# A helical minibinder on the strands of a Flavihumifacter cupin

A site built largely from β-strands poses an awkward chemical problem. On the cupin type-2 domain-containing protein from Flavihumibacter, leucine, valine and proline side chains lie among charged residues and exposed backbone groups. A binder has to cover the nonpolar surface while making up for any water it strips from the polar groups nearby.

The target sequence is: MLHLNDIPAKEFLPGLFGKMLHGESSTLGVWEIRKGAVIPEHSHVNEQITYITEGELQMTIGGKTTVFGPGNVQVIPPNVPHSGLALTDCRVIDSWTPVREAYR

The starting design, an 86-residue minibinder, is: MEEVKKDIKEQLEELPEYFKGSEDGKGLLDLGRDIVENSLKNLEQMEEKGFEDIIDYGESVEEALSKRFENLKEKYEEKKKKKKKH

Folding the sequences together gives this model.
Amino acid sequence: MLHLNDIPAKEFLPGLFGKMLHGESSTLGVWEIRKGAVIPEHSHVNEQITYITEGELQMTIGGKTTVFGPGNVQVIPPNVPHSGLALTDCRVIDSWTPVREAYR
Amino acid sequence: MEEVKKDIKEQLEELPEYFKGSEDGKGLLDLGRDIVENSLKNLEQMEEKGFEDIIDYGESVEEALSKRFENLKEKYEEKKKKKKKH
């Protein structure tokens, strides 16, 4: 059993702090995102499920821009471009299947 | 970097003209100013922390802010349409 406090945080981009847990088939990412931080547009072969637990996160997914708040969940299919802008400090949980090798 | 910051500030300065003279627009303008200030702060830290691809990241910040401004303009137009019913 692991506790999030036992997982080291890394600043992947300015204001984007993540803790990654890699299984055999998937990755779970726990993000703390500072207000004003930007997640640049990108895509990957992994199916991603994004769950906003705190804050407001503007996301653009497949060209459609909406604001996600606490409780919002979204499946981002493989290879769909997406980007983000934190409108407040945010806490976000992402899953990727298969494992997100870029974050190892 | 200085050129990206300049472009972002120029986009922000266009917002007052769009919302000019509107009480509904003043709150939206304040939201736009607040997020720009925080995004620029994060962008300035990029050089200090040794992140690579500073120009590409700055362009992504500019794009994200442009999308935020369009969202604020859409909210403003929706409010105007509801007030013009009848």

All structures and outcomes here are computed rather than measured, with each change in binding reflecting how a structure prediction model rates that variant's interface.

At the start, the binder's helix 2 lies against target Lys35 and Gly36 and reaches Leu85 and Leu87. Helix 3 covers target Val38 and Pro40 and meets the same leucines, while the loop between the helices rests on target Glu11 through Pro14. Each trial is made from, and compared with, the best design so far, called the working design.

## The valine and leucine surface

Trial 1 makes the replacement Val61Ala in helix 3, and the predicted effect is strongly negative. Binder Val61 rests against target Val38, whereas the alanine variant has no reliably modelled placement on the target. Losing two methyl groups probably leaves this nonpolar contact underfilled.

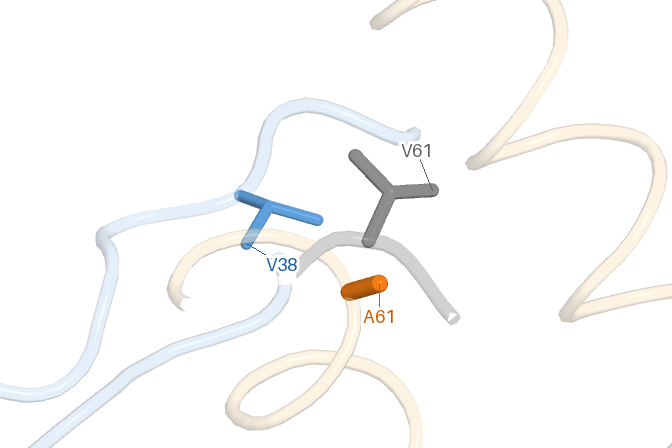
Val61Ala beside target Val38, with the variant laid onto the earlier design's pose, the old side chain in gray, the new in orange and the target in blue. Each close-up shows one of several predicted models, with close polar atoms joined by dashes; a bond that most other predictions lack is treated as absent in the text.

Trial 2 combines Asp34Glu/Asp53Gly/Arg68Met, with a large positive predicted effect. On helix 2, Glu34 keeps the aspartate's salt bridge to target Lys35 and also lies against that lysine, as its extra methylene might allow. Loop position 53 has no persistent target contact before or after. On helix 3, Arg68 leans on target Leu87, while Met68 covers both Leu85 and Leu87 and hydrogen-bonds through its own backbone to target Gln58. A flexible, uncharged side chain plausibly suits these leucines better.

Helix 2 adjusts too: binder Asn38 takes over from Asn42 in bonding to the backbone of target Lys35, and Asn42 settles against target Pro14. The gain cannot be assigned to any one replacement, and all three pass into the working design.

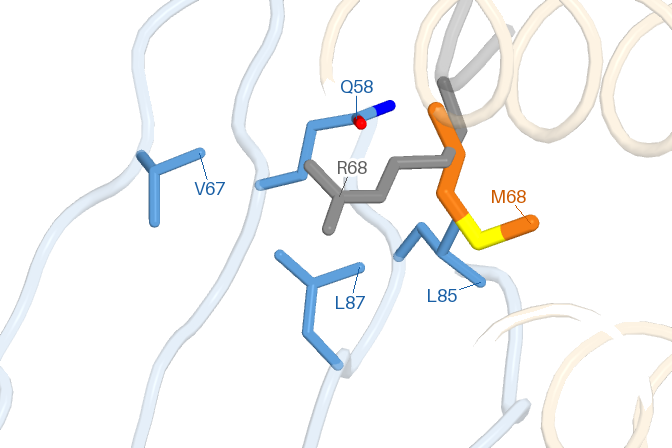
Arg68Met among target Gln58, Val67, Leu85 and Leu87.

## The connecting loop and its flanking helices

In trial 3, the predicted effect of Phe51Trp is strongly negative. Although this loop phenylalanine touches the target in the starting model, it has no consistent contact in the working design. Tryptophan lies across target Glu11, Phe12, Leu13 and Pro14, but binder Asn38 and Ser60 lose their hydrogen bonds to the backbone of target Lys35 and Glu41. Accommodating the larger ring may shift the helices at a cost that the added packing does not repay.

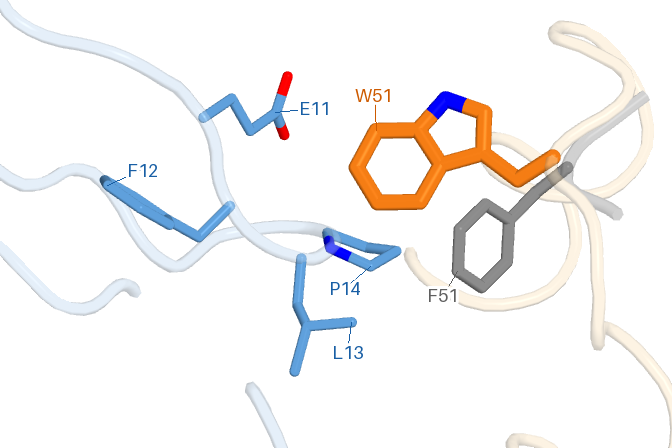
Phe51Trp with target Glu11, Phe12, Leu13 and Pro14, the old binder laid onto the new pose.

Trial 4 puts Ser39Gln into helix 2, and the predicted effect is negative by a wide margin. Serine hydrogen-bonds to the backbone of target Gly36; with glutamine, the model cannot place the binder with confidence. A glycine lets a helix approach closely, so there is probably room for a short hydroxyl side chain and little more.

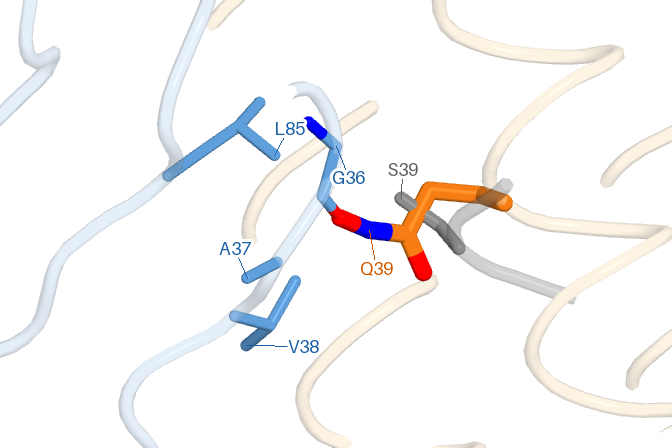
Ser39Gln near target Gly36, Ala37, Val38 and Leu85.

Tyr57Glu, in trial 5, has a large negative predicted effect. The helix 3 tyrosine sits against target Pro40, a familiar pairing of an aromatic ring with proline, and the variant yields no dependable complex. Glutamate removes the ring and brings a charge that is presumably costly to bury here.

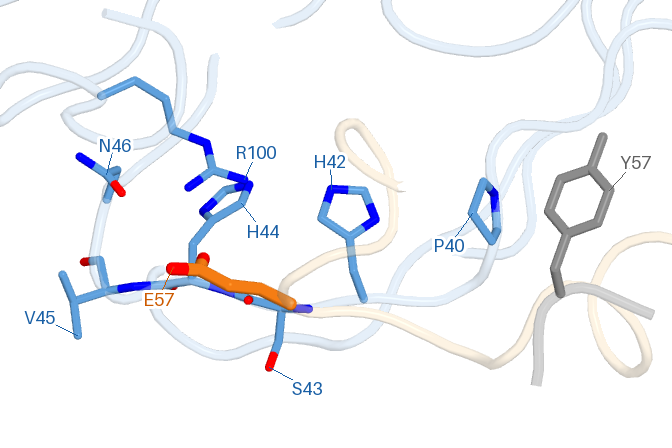
Tyr57Glu laid onto the earlier design's pose, with target residues including Pro40, His42, His44 and Arg100.

Trial 6 tests Val61Lys, whose predicted effect is strongly negative. The valine's contact with target Val38 gives way to an uncertain binding arrangement. Taken with the alanine result, this suggests that the position needs a compact nonpolar group of sufficient bulk: alanine is too small, and lysine is long and charged.

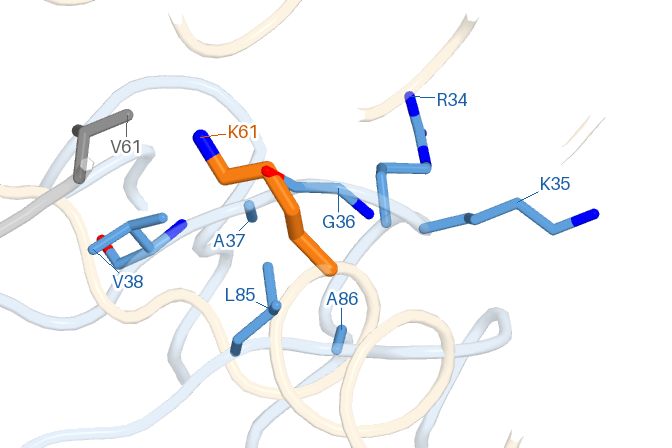
Val61Lys laid onto the earlier design's pose, with target Arg34 through Val38, Leu85 and Ala86.

## Target Lys35 and the neighbouring leucines

Trial 7 reverses a charge with Glu34Arg, for a large negative predicted effect. The glutamate's salt bridge and packing with target Lys35 are replaced by two positive groups close together, making repulsion the likely explanation. On the other helix, binder Ser60 also loses its bond to the backbone of target Glu41.

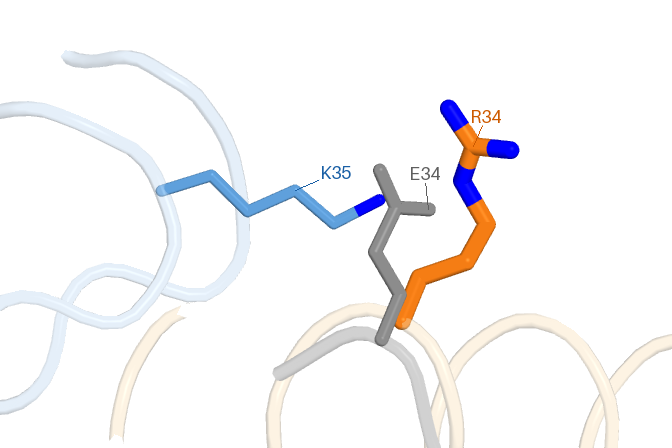
Glu34Arg beside target Lys35.

For Leu31Glu/Ile35Leu/Met68Leu, trial 8, the predicted effect is sharply negative. Binder Leu31 on helix 2 only grazes target Leu87, and glutamate finds no lasting partner there. Leucine at binder position 35 keeps the isoleucine's contacts with target Lys35 and Leu87 but misses Leu85. Leucine at 68 keeps target Leu85 but gives up Leu87 and the backbone bond to Gln58.

Coverage of the leucine pair thus thins from both sides, even as binder Phe51 regains contact. Side-chain shape may matter here as much as hydrophobicity, though the three replacements cannot be separated.

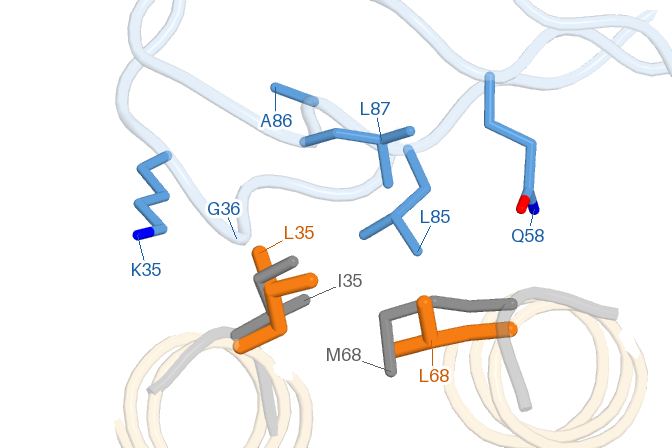
Ile35Leu and Met68Leu with target residues including Lys35, Gln58, Leu85 and Leu87.

Trial 9 brings together Ile35Leu/Asn42Arg/Ser60Ala, and the predicted effect is strongly negative. Binder Leu35 again misses target Leu85. Arg42 keeps the asparagine's contact with target Pro14, adds packing against target Arg34 and bonds to the backbone of Lys35, while binder Asn38 loses its own bond there. Ala60 still touches target Pro40 but has no hydroxyl to offer the backbone of Glu41. The losses may outweigh the arginine's new contacts, whose value alone remains unknown.

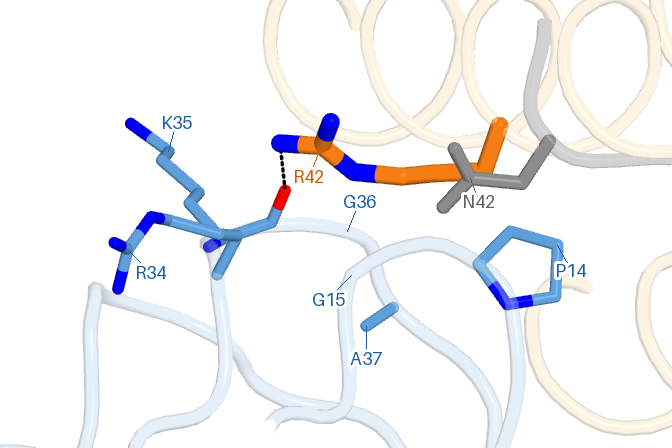
Asn42Arg with target Pro14, Gly15 and Arg34 through Ala37.

## Where the helices approach the target backbone

A large negative predicted effect follows Leu31Glu/Ser60Phe/Ala64Leu in trial 10. Glu31 again loses the glancing contact with target Leu87. Phe60 spreads over target Pro40, Glu41 and Ser83 but forfeits the serine's hydrogen bond. Leu64 retains the bond from its backbone to target Gln58, yet loses the alanine's contact with Leu85. One reading is that this stretch of helix 3 lies too close to the target to take extra bulk.

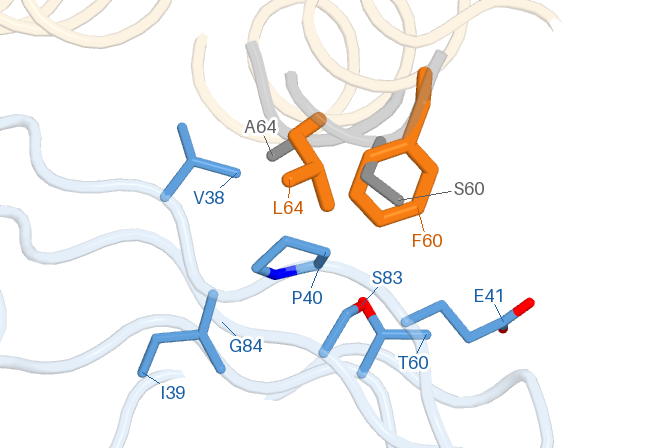
Ala64Leu and Ser60Phe with target residues including Val38, Pro40, Glu41, Thr60 and Ser83.

Trial 11 removes a helix 2 side chain with Asn38Gly; the predicted effect is negative and large. Asparagine bonds to the backbone of target Lys35, whereas glycine merely brushes Lys35 and Gly36. Binder Glu34 also stops packing against that lysine, and Ser60 loses its hydrogen bond, although some contacts appear elsewhere. Both the missing amide and glycine's tendency to loosen a helix could contribute.

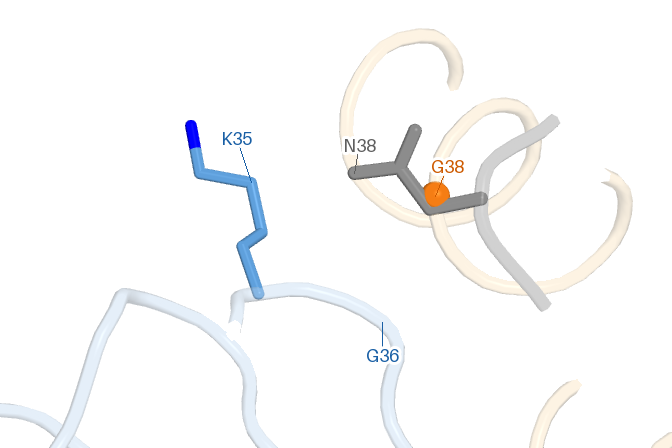
Asn38Gly next to target Lys35 and Gly36.

With Glu34Lys/Ala64Tyr/Lys67Arg in trial 12, the predicted effect is heavily negative. In the working design these positions meet target Lys35, Gln58 and Leu85, and Thr65, respectively. The variant's placement is too uncertain for its contacts to be read. Like charges at binder position 34 and crowding at 64 would fit earlier trials, but neither is isolated here, and Arg67 cannot be judged alone.

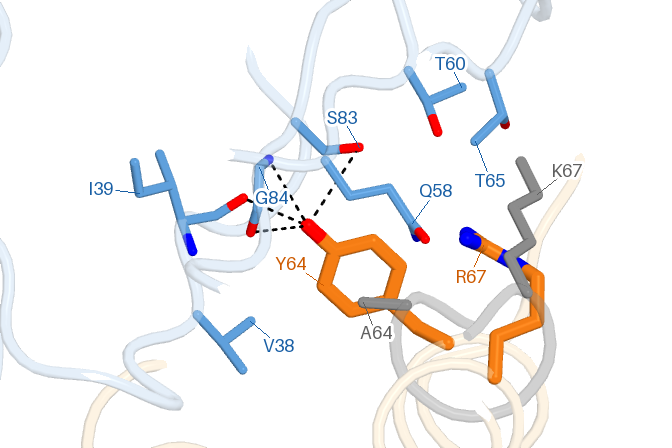
Ala64Tyr and Lys67Arg with target residues including Val38, Gln58, Thr60, Thr65 and Ser83.

## Along the face of helix 3

Trial 13 makes the replacement Lys75Arg, and the predicted effect is positive. The lysine, well along helix 3, has no regular partner on the target, while arginine forms a salt bridge with target Glu56. Since both are positively charged, the difference probably lies in arginine's reach and its flat guanidinium group, which pairs well with a carboxylate. Arg75 joins the working design.

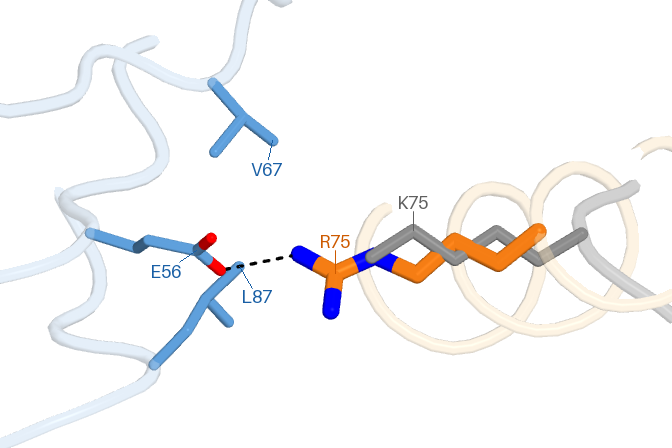
Lys75Arg with target Glu56, Val67 and Leu87.

Trial 14 applies Phe51Trp/Ser60Ala/Val61Ala, with a strongly negative predicted effect. Tryptophan again covers target Glu11 through Pro14, where phenylalanine has no stable hold. Ala60 stays on target Pro40 without the serine's bond to Glu41, and Ala61 scarcely reaches target Val38. The replacements at 51 and 61 have each been unfavorable alone, so this result says little about the separate cost of losing Ser60.

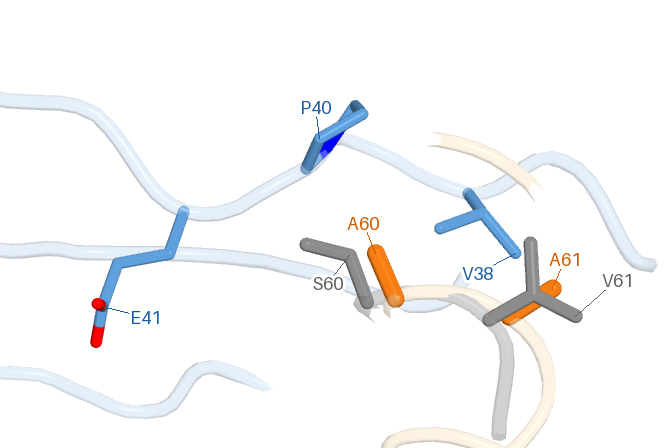
Ser60Ala and Val61Ala opposite target Val38, Pro40 and Glu41.

The predicted effect of Ser39Gln/Ile54Val/Lys67Asp, trial 15, is negative by a wide margin. Beforehand, binder Ser39 bonds to the backbone of target Gly36, Lys67 lies against target Thr65, and Ile54, early in helix 3, makes no sustained contact. Afterwards the model finds no convincing arrangement of the two proteins. Ser39Gln does this alone in trial 4 and may be explanation enough, leaving the other two replacements unresolved.

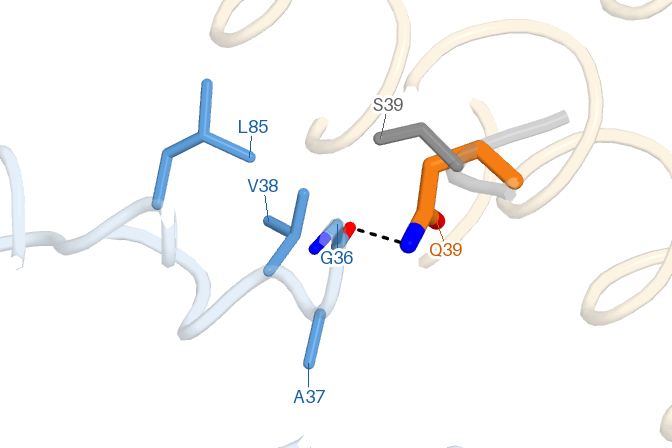
Ser39Gln with target Gly36, Ala37, Val38 and Leu85.

Trial 16 introduces Arg75Glu, which has a large negative predicted effect. The salt bridge to target Glu56 disappears, and the glutamate holds no contact in its place, perhaps because the two acids repel. The three residues seen at binder position 75 suggest that it benefits from a positive charge with the geometry to engage Glu56.

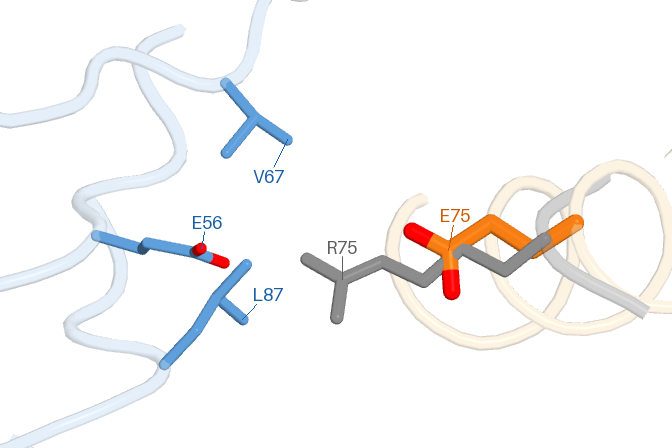
Arg75Glu with target Glu56, Val67 and Leu87.

For Ala64Lys in trial 17, the predicted effect is strongly negative. Lysine keeps the alanine's contacts with target Gln58 and Leu85, adds packing on Val38, Ser83 and Gly84, and hydrogen-bonds to Thr60 and Ser83. Its neighbours, however, let go: binder Ser60 loses target Glu41, binder Leu65 loses target Leu85, and binder Lys67 loses target Thr65. The long side chain may wedge the helix away, and partly burying its charge may add to the cost. A well-connected residue can still belong to a poorer interface.

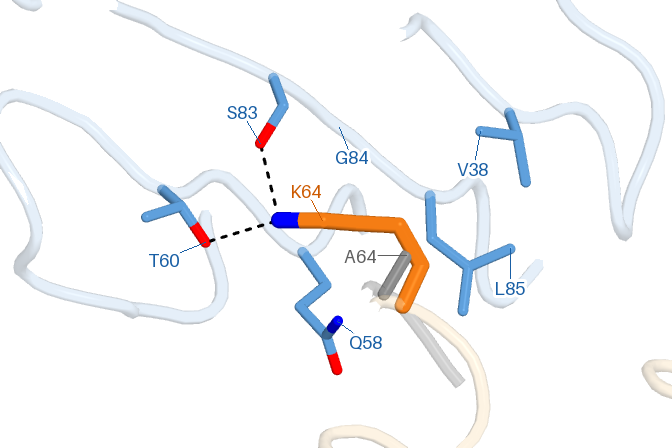
Ala64Lys among target Val38, Gln58, Thr60, Ser83, Gly84 and Leu85.

Trial 18 makes Val61Ala in the present working design, and the predicted effect is again large and negative. This time alanine still touches target Val38, as valine does, and binder Met46, Lys49 and Tyr57 gain contacts. The contacts therefore do not explain the result, although a smaller side chain may touch the same partner while filling less space.

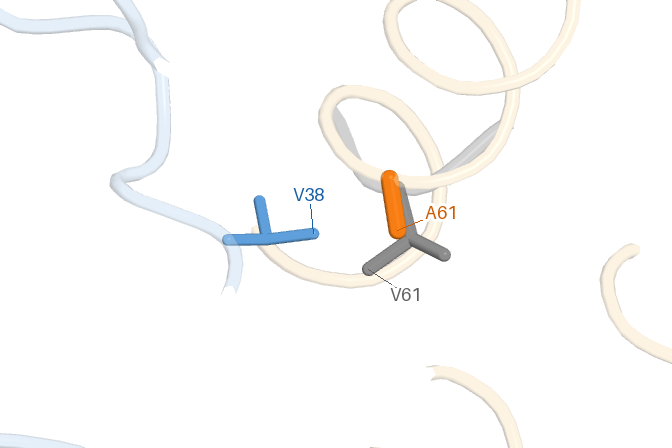
Val61Ala beside target Val38.

## The whole interface

The best design overall comes from trial 13 and carries Asp34Glu/Asp53Gly/Arg68Met/Lys75Arg. Relative to the start, the predicted effect is strongly positive, and the interface is modelled with confidence.

Its sequence is: MEEVKKDIKEQLEELPEYFKGSEDGKGLLDLGREIVENSLKNLEQMEEKGFEGIIDYGESVEEALSKMFENLKERYEEKKKKKKKH

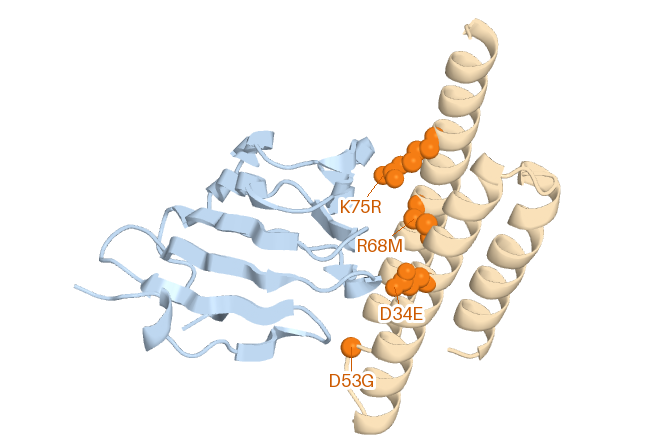
The whole final complex, with the target in pale blue, the binder in pale orange and the side chains that differ from the start as orange spheres.

The predictions favor a closely fitted nonpolar surface with complementary charges beside it. Binder Glu34 pairs with target Lys35, and Arg75 with target Glu56. Binder Ile35, Leu65 and Met68 cover the target's leucine patch, Val61 meets target Val38, and Tyr57 rests on target Pro40. Support for the particular shapes of Ile35 and Met68 comes only from combined replacements, and Leu65 is untested.

Where the helices come close to the target, the predictions favor short polar side chains that bond to its backbone, namely binder Asn38, Ser39 and Ser60, along with a small alanine at 64. They disfavor reversing the charge at 34 or 75, placing a charge at 57 or 61, adding bulk at 39, 51 or 64, and trimming Asn38 or Val61. Above all, they favor replacements that add a contact while leaving both helices seated.